Researcher: The target is teichoic acid biosynthesis protein C from Streptomyces.

Target sequence: MARFKFANGAVLTPDSHLVTRFDPVPGSDHNTVAIDPVNSRLAHRHRVSGTWKLGLHDLATFKAGTFTPLATITQPAVLTGPTFQGYTSLGQYLYTLDGNAYTYDSTTGNRTSDNNTYVTTIDWNTGTVVERALTKAGESLFYREPEGLAIQIPDISNPAAARLHIGFGSEESLSQTDKKASFYYKDALI

Starting nanobody, numbered sequentially along the chain: QVQLVESGGGLVQAGGSLRLSCTASGYTLSNFMLAWYRQAPGKERELVAAIYVRGFTEYADSVKGRFTISRDNTKNTVSLQMDSLKPEDTAVYYCNADRVGGIGLEAYNFWGQGTQVTVSS

Here is the predicted structure of the unmutated complex.
């Protein structure tokens, strides 16, 4: 993995001294992270020997170069078939996003795929899938594809107002001439 | 150590019914997500149905309205009632029990050996 401090206008190259490289899980690949700033935690999704895992870490410990997780989960088997599109974590809960772009009949212009975007809620404390919910958010968008999942905190002094946001890619029309990004939020986290 | 044992597979005519059952030994499954998967020759293994700890269910589109998953935590079992069977339902059916891990909890993912379901036309 790589880490660097954000600076507006900075130029970073692969060999820049401003980039720190590290290996939080030896032999892992496809490493990504999601930060929980409210609880000072980090979720780390990675693959080890073909198995997807997510580690929960204390943020300060992780930044200091100690990579012992608070918990490790194996990605639930139900997520193996669908296209994984993103994840985020807030306190006790891990949220994952999966789904595919809508498909269309090229002759009729009719949509041929059903809604297939799911948000899956996983409880770090109990090791359970708490919810796996189909969302119809943005259902009318052309070529809608789920693209990402994040926690929004509109007011840092009120973390209870945190919202789960889903980002979709789509097209302006069936002609696929202009790409759009749309953001929807869930009123309750659990 | 832990064994998932499927039963209830066999040969049935199209339009018929079967009930698959899966019983665990060596572990209590009450805090596991339970599922049935199937694999036809030359195809990838696919989810058929899942039942979560809190009791909500998920089904593949191809089986909705025909198949029903259920769990009995007192008998440590998960079942799949398969009605209105079609030749395309022919596959090996696998029981799965999944606990993803957590704080102070190890992850476990157990699979049964599979049971053959054959639907004749």
């Amino acid at each position: 993995m790589a880490r660097f401090k954000f600076a507006n206008g900075a130029v970073l190259t692969p060999d820049s001294h401003l980039v720190t490289r590290f290996d939080p899980v030896p032999g892992s690949d496809h490493n990504t992270v999601a930060i929980d700033p409210v609880n000072s935690r980090l979720a780390h999704r990675h693959r080890v020997s073909g198995t997807w895992k997510l580690g929960l870490h204390d943020l300060a410990t992780f930044k200091a170069g100690t990579f012992t997780p608070l918990a490790t989960i194996t990605q639930p088997a139900v997520l193996t078939g669908p296209t994984f599109q993103g994840y985020t974590s807030l306190g006790q809960y891990l949220y994952t996003l999966d789904g595919n772009a809508y498909t269309y009949d090229s002759t009729t212009g009719n949509r041929t795929s059903d809604n297939n975007t799911y948000v899956t809620t996983i409880d770090w404390n109990t090791g359970t899938v708490v919810e796996r919910a189909l969302t119809k958010a943005g259902e009318s968008l052309f070529y809608r594809e789920p693209e990402g999942l994040a926690i929004q905190i509109p007011d840092i002094s009120n973390p209870a107002a945190a919202r789960l946001h889903i980002g979709f890619g789509s097209e302006e029309s069936l002609s696929q001439t202009d790409k759009k990004a749309s953001f929807y939020y869930k009123d309750a986290l659990i | 150590q832990v064994q998932l044992v499927e039963s209830g597979g066999g040969l049935v005519q199209a339009g018929g019914s079967l009930r698959l059952s899966c019983t665990a030994s060596g572990y209590t499954l009450s805090n596991f997500m339970l599922a049935w998967y199937r694999q036809a020759p030359g195809k990838e293994r696919e989810l058929v149905a899942a039942i979560y700890v809190r009791g909500f269910t998920e089904y593949a589109d191809s089986v909705k309205g025909r198949f029903t998953i259920s769990r009995d935590n007192t008998k440590n079992t998960v079942s799949l009632q398969m009605d209105s069977l079609k030749p395309e339902d022919t596959a090996v059916y696998y029981c799965n029990a999944d606990r993803v891990g957590g704080i102070g909890l190890e992850a476990y993912n157990f699979w049964g050996q599979g049971t053959q379901v054959t639907v004749s036309s």

Modeller: Every structure and binding outcome discussed here is a computational prediction, not a measurement.

Researcher: The first step pairs Y52W in CDR2 with L105D in CDR3. How does it fare?

Modeller: It comes out far behind in the prediction, so the starting sequence remains the working design. Binder Tyr52 lies against target Val129 and Arg132, and binder Leu105 against target Thr126. The variant cannot be placed reliably, so its contacts are unknown. Tryptophan may be too bulky, or aspartate a poor replacement for a nonpolar contact.

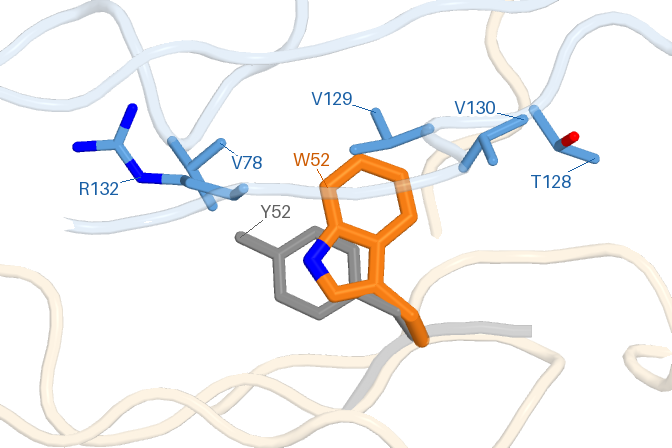
Y52W overlaid on the earlier pose near target Val78, Val129 and Arg132, with the old side chain gray, the new one orange and target residues blue. Dashes in these pictures mark polar contacts in a single prediction; some don't hold up in repeat predictions, and the text doesn't count them.

Researcher: What about A50S in CDR2, with N96G and L105S in CDR3?

Modeller: The modelled interaction gets much weaker, and none is kept. Binder Ala50 and Asn96 only graze target Val78 and Ala77, respectively, and no dependable arrangement emerges once they change. Serine may give up the leucine's contact with target Thr126, while glycine could loosen the base of CDR3.

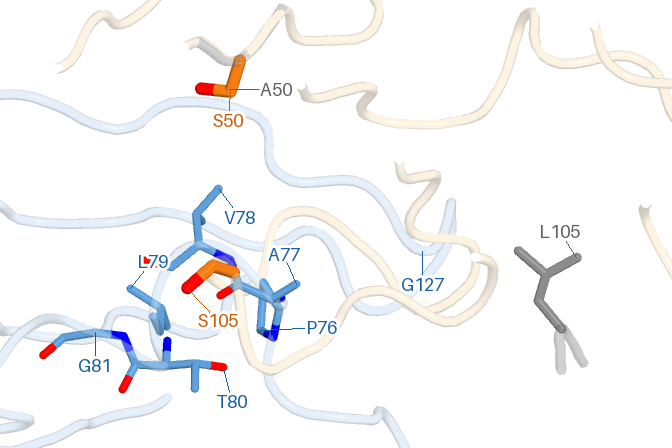
L105S and A50S overlaid on the earlier pose, with target Ala77, Val78 and Gly127.

Researcher: And F56H in CDR2 together with I103R in CDR3?

Modeller: That pair comes out ahead in the prediction and enters the working design. Binder Arg103 gives up the isoleucine's packing against target Leu56, Ala71 and Trp124, but keeps the backbone hydrogen bond to Trp124 and adds packing and a backbone bond with target Asn125. Binder Val100 also settles against target Thr74.

There are apparent costs. Binder His56 only brushes target Val130, where phenylalanine rested on Val130 and Glu131. The new arginine sits near the similarly charged target Arg41, and binder Gly101 loses its backbone bond to target Gly127. The CDR3 gains may outweigh these, though neither substitution is tested alone.

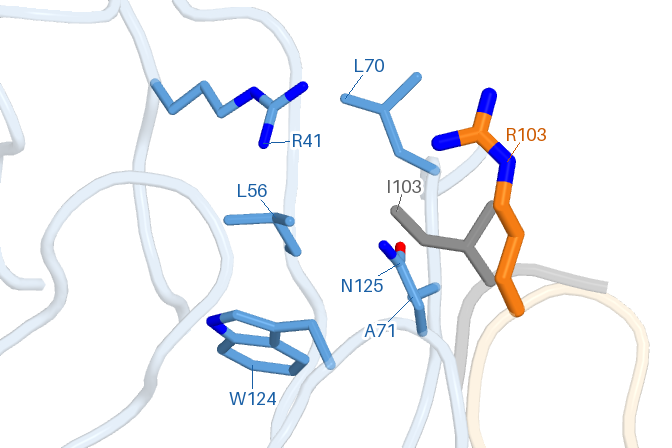
I103R among target Arg41, Leu56, Ala71, Trp124 and Asn125.

Researcher: What happens with N31D in CDR1 and V100T in CDR3?

Modeller: The modelled interaction gets stronger, and both are carried forward. Binder residue 31 skims target Thr128 before and after. Threonine resembles valine in shape but carries a hydroxyl: binder Thr100 keeps the contacts with target Thr74 and Pro76, loses packing with Ile73, and now hydrogen-bonds to the Gly127 backbone.

That bond plausibly helps, but other contacts shift too. Binder Met33 gains packing with target Thr128, binder Tyr52 with target Val78, and binder Arg54 forms a salt bridge to target Asp123. Binder Arg103 loses its backbone bond to target Trp124.

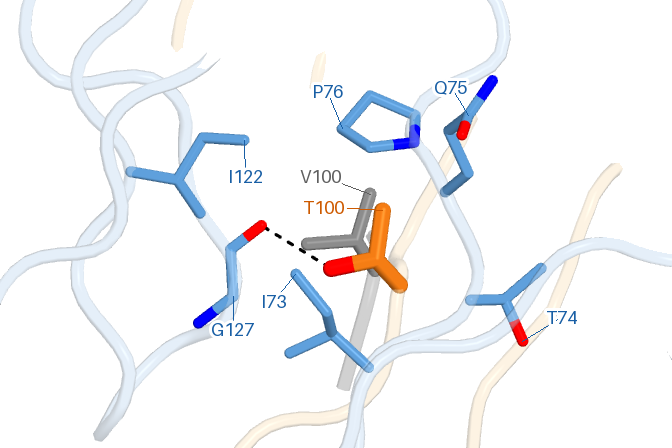
V100T beside target Ile73, Thr74, Pro76 and Gly127.

Researcher: How do Y52F in CDR2 and G102Y in CDR3 compare?

Modeller: They fall far behind in the prediction and are dropped. Binder Tyr52 rests on target Val78 and Val129, while binder Gly102 pairs backbone to backbone with target Thr72. The variant has no trustworthy placement. Glycine permits close approaches and unusual backbone angles, which a tyrosine might prevent.

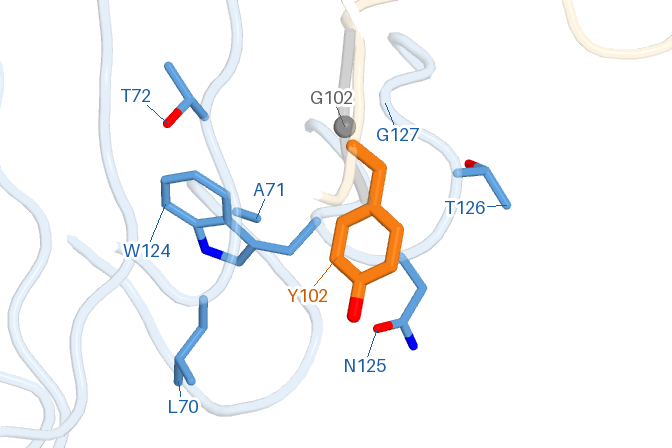
G102Y with target Ala71, Thr72, Trp124 and Asn125.

Researcher: Suppose Y52F comes with H56F and L105R instead.

Modeller: This combination comes out ahead in the prediction and becomes the working design. Binder Phe52 holds target Val78 and Val129 without the hydroxyl. The restored binder Phe56 spreads across target Val129 through Arg132, where histidine made only glancing contact. Binder Arg105 lies against target Thr126 and hydrogen-bonds to its backbone, whereas leucine now scarcely reaches it.

Binder Arg54 trades its salt bridge for packing with target Thr128 and a bond to the Val130 backbone, and binder Arg103 regains its bond to target Trp124. Binder Met33 and Thr100 lose packing with target Thr128 and Thr74, respectively. The credit cannot be divided, but tolerance of Phe52 here points to G102Y as the previous step's likelier problem.

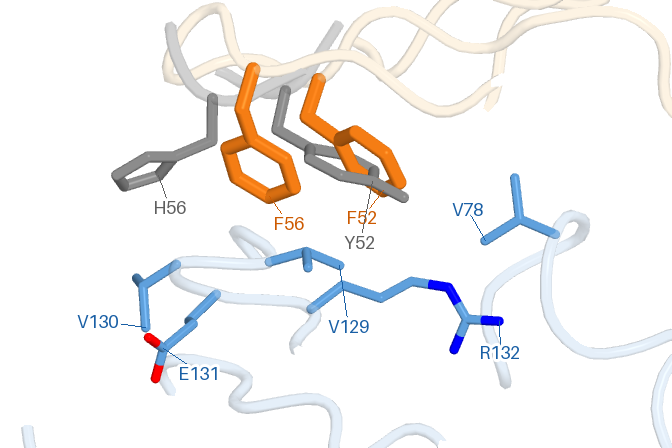
H56F and Y52F with target Val78 and Val129 through Arg132.

Researcher: Next are M33H in CDR1 and A50M in CDR2. What do they do?

Modeller: They make the modelled interaction much weaker, so neither stays. Binder Met33 contacts target Pro76 and Val129, and binder Ala50 sits just within reach of target Val78. With no reliable new structure, I can only infer that histidine suits this nonpolar patch poorly or that methionine crowds position 50.

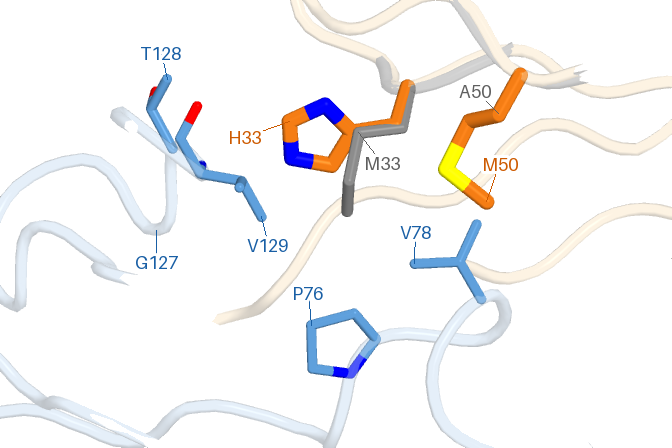
M33H and A50M overlaid on the earlier pose, near target Pro76, Val78 and Val129.

Researcher: What does F52W with G102D give?

Modeller: A variant far behind in the prediction, with no settled position on the target. The working design stands. Tryptophan could overfill the phenylalanine's place against target Val78 and Val129, while aspartate adds bulk and charge where the glycine bonds to target Thr72.

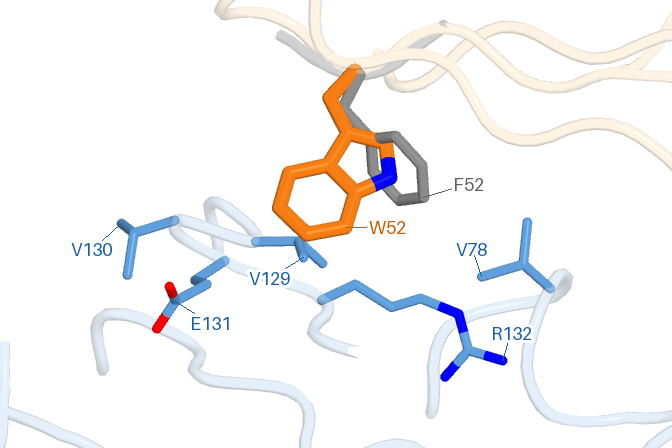
F52W overlaid on the earlier pose, beside target Val78, Val129 and Arg132.

Researcher: And alanine at both positions, F52A and G102A?

Modeller: Again the modelled interaction gets much weaker, and the pair is discarded. The new contacts are uncertain. Alanine removes the ring that covers the two target valines, and even a methyl group might disturb the backbone pairing with target Thr72. Either could be enough.

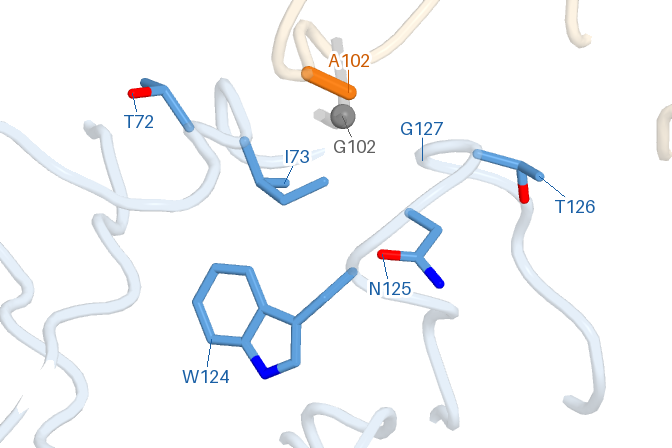
G102A overlaid on the earlier pose, near target Thr72, Ile73 and Trp124.

Researcher: How about F52N combined with T100W?

Modeller: It lands far behind in the prediction and is not kept. No convincing complex forms in the model. Asparagine puts a polar amide where the ring meets the target valines, and tryptophan probably struggles to fit the threonine's place by target Pro76 and Gly127.

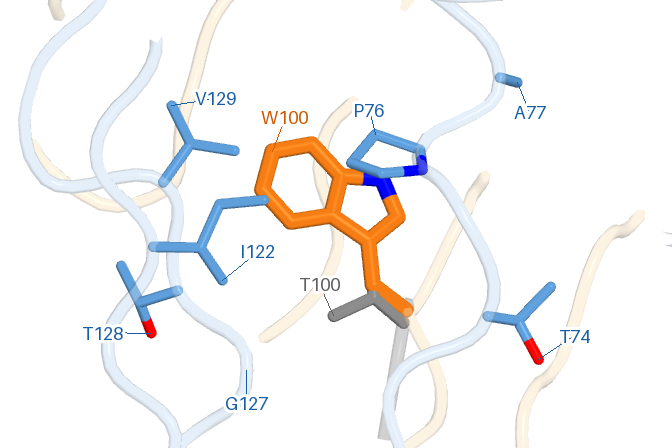
T100W overlaid on the earlier pose, with target Thr74, Pro76 and Gly127.

Researcher: What follows from D98F and R103P, both in CDR3?

Modeller: A much weaker modelled interaction, leaving the working design unchanged. Binder Asp98 hydrogen-bonds to the backbone of target Ala77, which a phenylalanine side chain cannot do. Binder Arg103 pairs its backbone with target Trp124 and Asn125, and proline has no backbone amide hydrogen to donate. Both losses are plausible, though the variant's placement is too uncertain to confirm them.

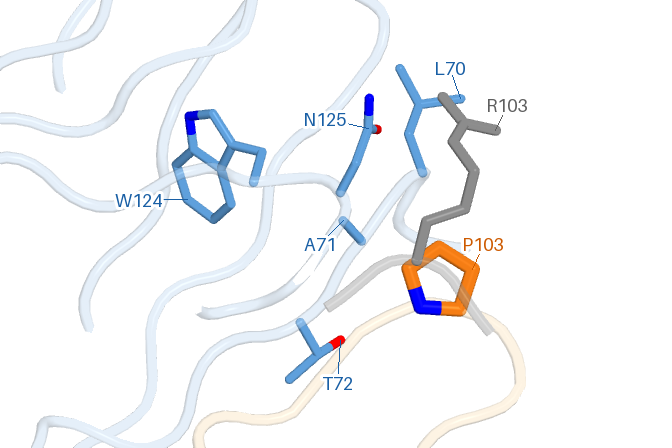
R103P overlaid on the earlier pose, beside target Ala71, Trp124 and Asn125.

Researcher: Where does F52L with T100R end up?

Modeller: Far behind in the prediction, without a reliable arrangement, so both are dropped. Leucine is nonpolar but may not cover target Val78 and Val129 as a flat ring does. Arginine brings length and charge to a spot where the compact threonine fits against target Pro76.

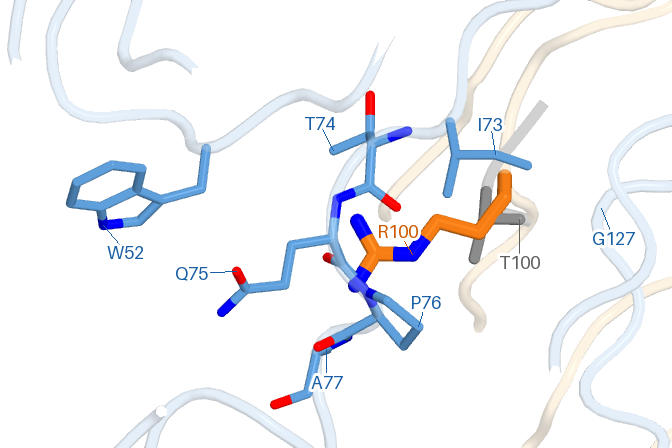
T100R overlaid on the earlier pose, among target Thr74, Pro76 and Gly127.

Researcher: What if two binder arginines change, R54I in CDR2 and R105H in CDR3?

Modeller: The modelled interaction weakens sharply, and both arginines stay. Binder Arg54 and Arg105 each combine packing with a hydrogen bond to the target backbone, at Val130 and Thr126 respectively. The variant's contacts are unresolved, but an isoleucine side chain cannot donate such a bond, and histidine may not reach.

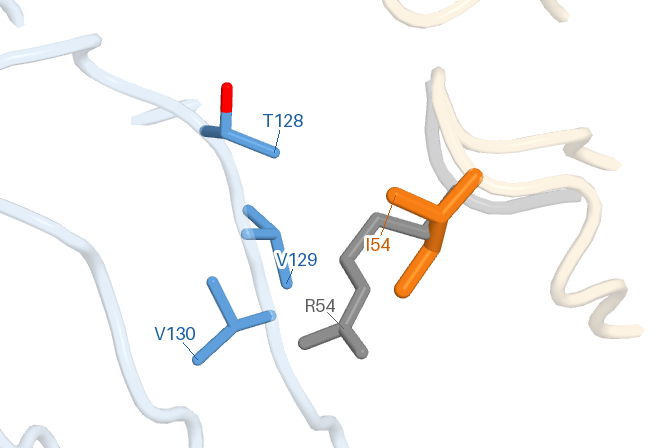
R54I overlaid on the earlier pose, with target Thr128, Val129 and Val130.

Researcher: How do the CDR3 neighbours T100S and G101E fare?

Modeller: They come out far behind in the prediction and are set aside. Serine keeps the hydroxyl but lacks the methyl group that may support packing with target Pro76. Binder Gly101 lightly touches target Thr72, Ile73, Thr126 and Gly127, so glutamate may have little room. No dependable structure separates these explanations.

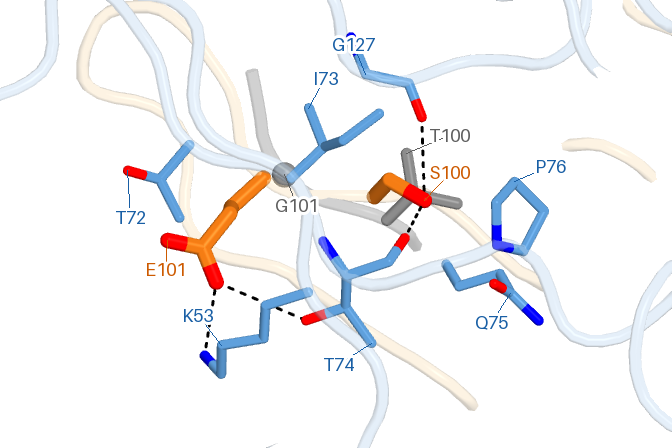
T100S and G101E with target Thr72, Ile73, Thr74, Pro76 and Gly127.

Researcher: What about R54K and E58D in CDR2, plus T100A?

Modeller: The modelled interaction gets far weaker, and none is adopted. The charges are preserved, yet the binder finds no clear placement. Lysine may not reproduce the arginine's bond to target Val130, and aspartate may be too short for the glutamate's salt bridge with target Arg132. Alanine also lacks the hydroxyl for bonding to target Gly127.

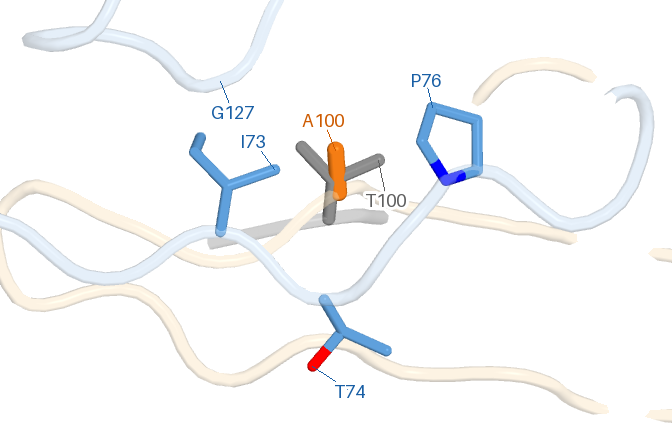
T100A overlaid on the earlier pose, near target Thr74, Pro76 and Gly127.

Researcher: And T100S paired with G101D?

Modeller: That also finishes far behind in the prediction, with uncertain contacts, and is dropped. Even the shorter acid may not fit where glycine passes target Ile73 and Gly127. However, both acidic variants carry T100S, so the serine could equally be responsible.

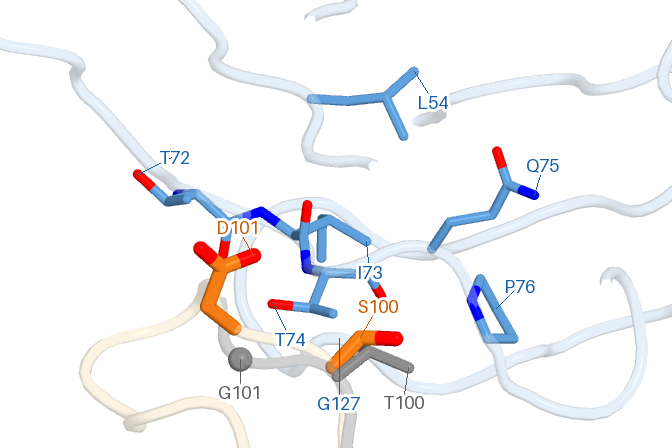
T100S and G101D overlaid on the earlier pose, with target Ile73, Thr74, Pro76 and Gly127.

Researcher: Which design is best overall?

Modeller: The working design from the sixth step, which comes out far ahead of the start in the prediction and has a confidently modelled interface. It carries N31D, Y52F, V100T, I103R and L105R, with position 56 back to phenylalanine.

Final sequence: QVQLVESGGGLVQAGGSLRLSCTASGYTLSDFMLAWYRQAPGKERELVAAIFVRGFTEYADSVKGRFTISRDNTKNTVSLQMDSLKPEDTAVYYCNADRTGGRGREAYNFWGQGTQVTVSS

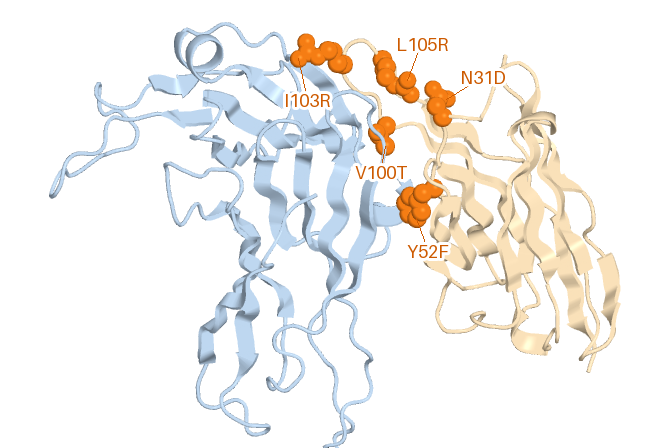
The whole final complex, with the target pale blue, the binder pale orange and side chains that differ from the start as orange spheres.

Researcher: So what does this target want from a binder?

Modeller: The predictions favor a CDR3 that pairs its backbone with target Thr72, Thr74, Trp124 and Asn125, with side chains that bond to further target backbone: binder Asp98 to Ala77, the compact Thr100 to Gly127, and the long Arg105 to Thr126. Binder Arg103 is accommodated despite nearby target Arg41.

They also favor nonpolar cover for target Pro76, Val78 and Val129, supplied by binder Met33, Phe52 and framework Leu47. Along target Thr128 through Arg132, the preferred binder has a phenyl ring at 56, arginine at 54 and glutamate at 58 for the salt bridge.

The predictions argue against side chains at binder glycines 101 and 102, proline at 103, much larger or smaller residues at 52 and 100, and shortening the polar side chains that reach the target. Because every step combines substitutions, these position-by-position preferences remain inferences.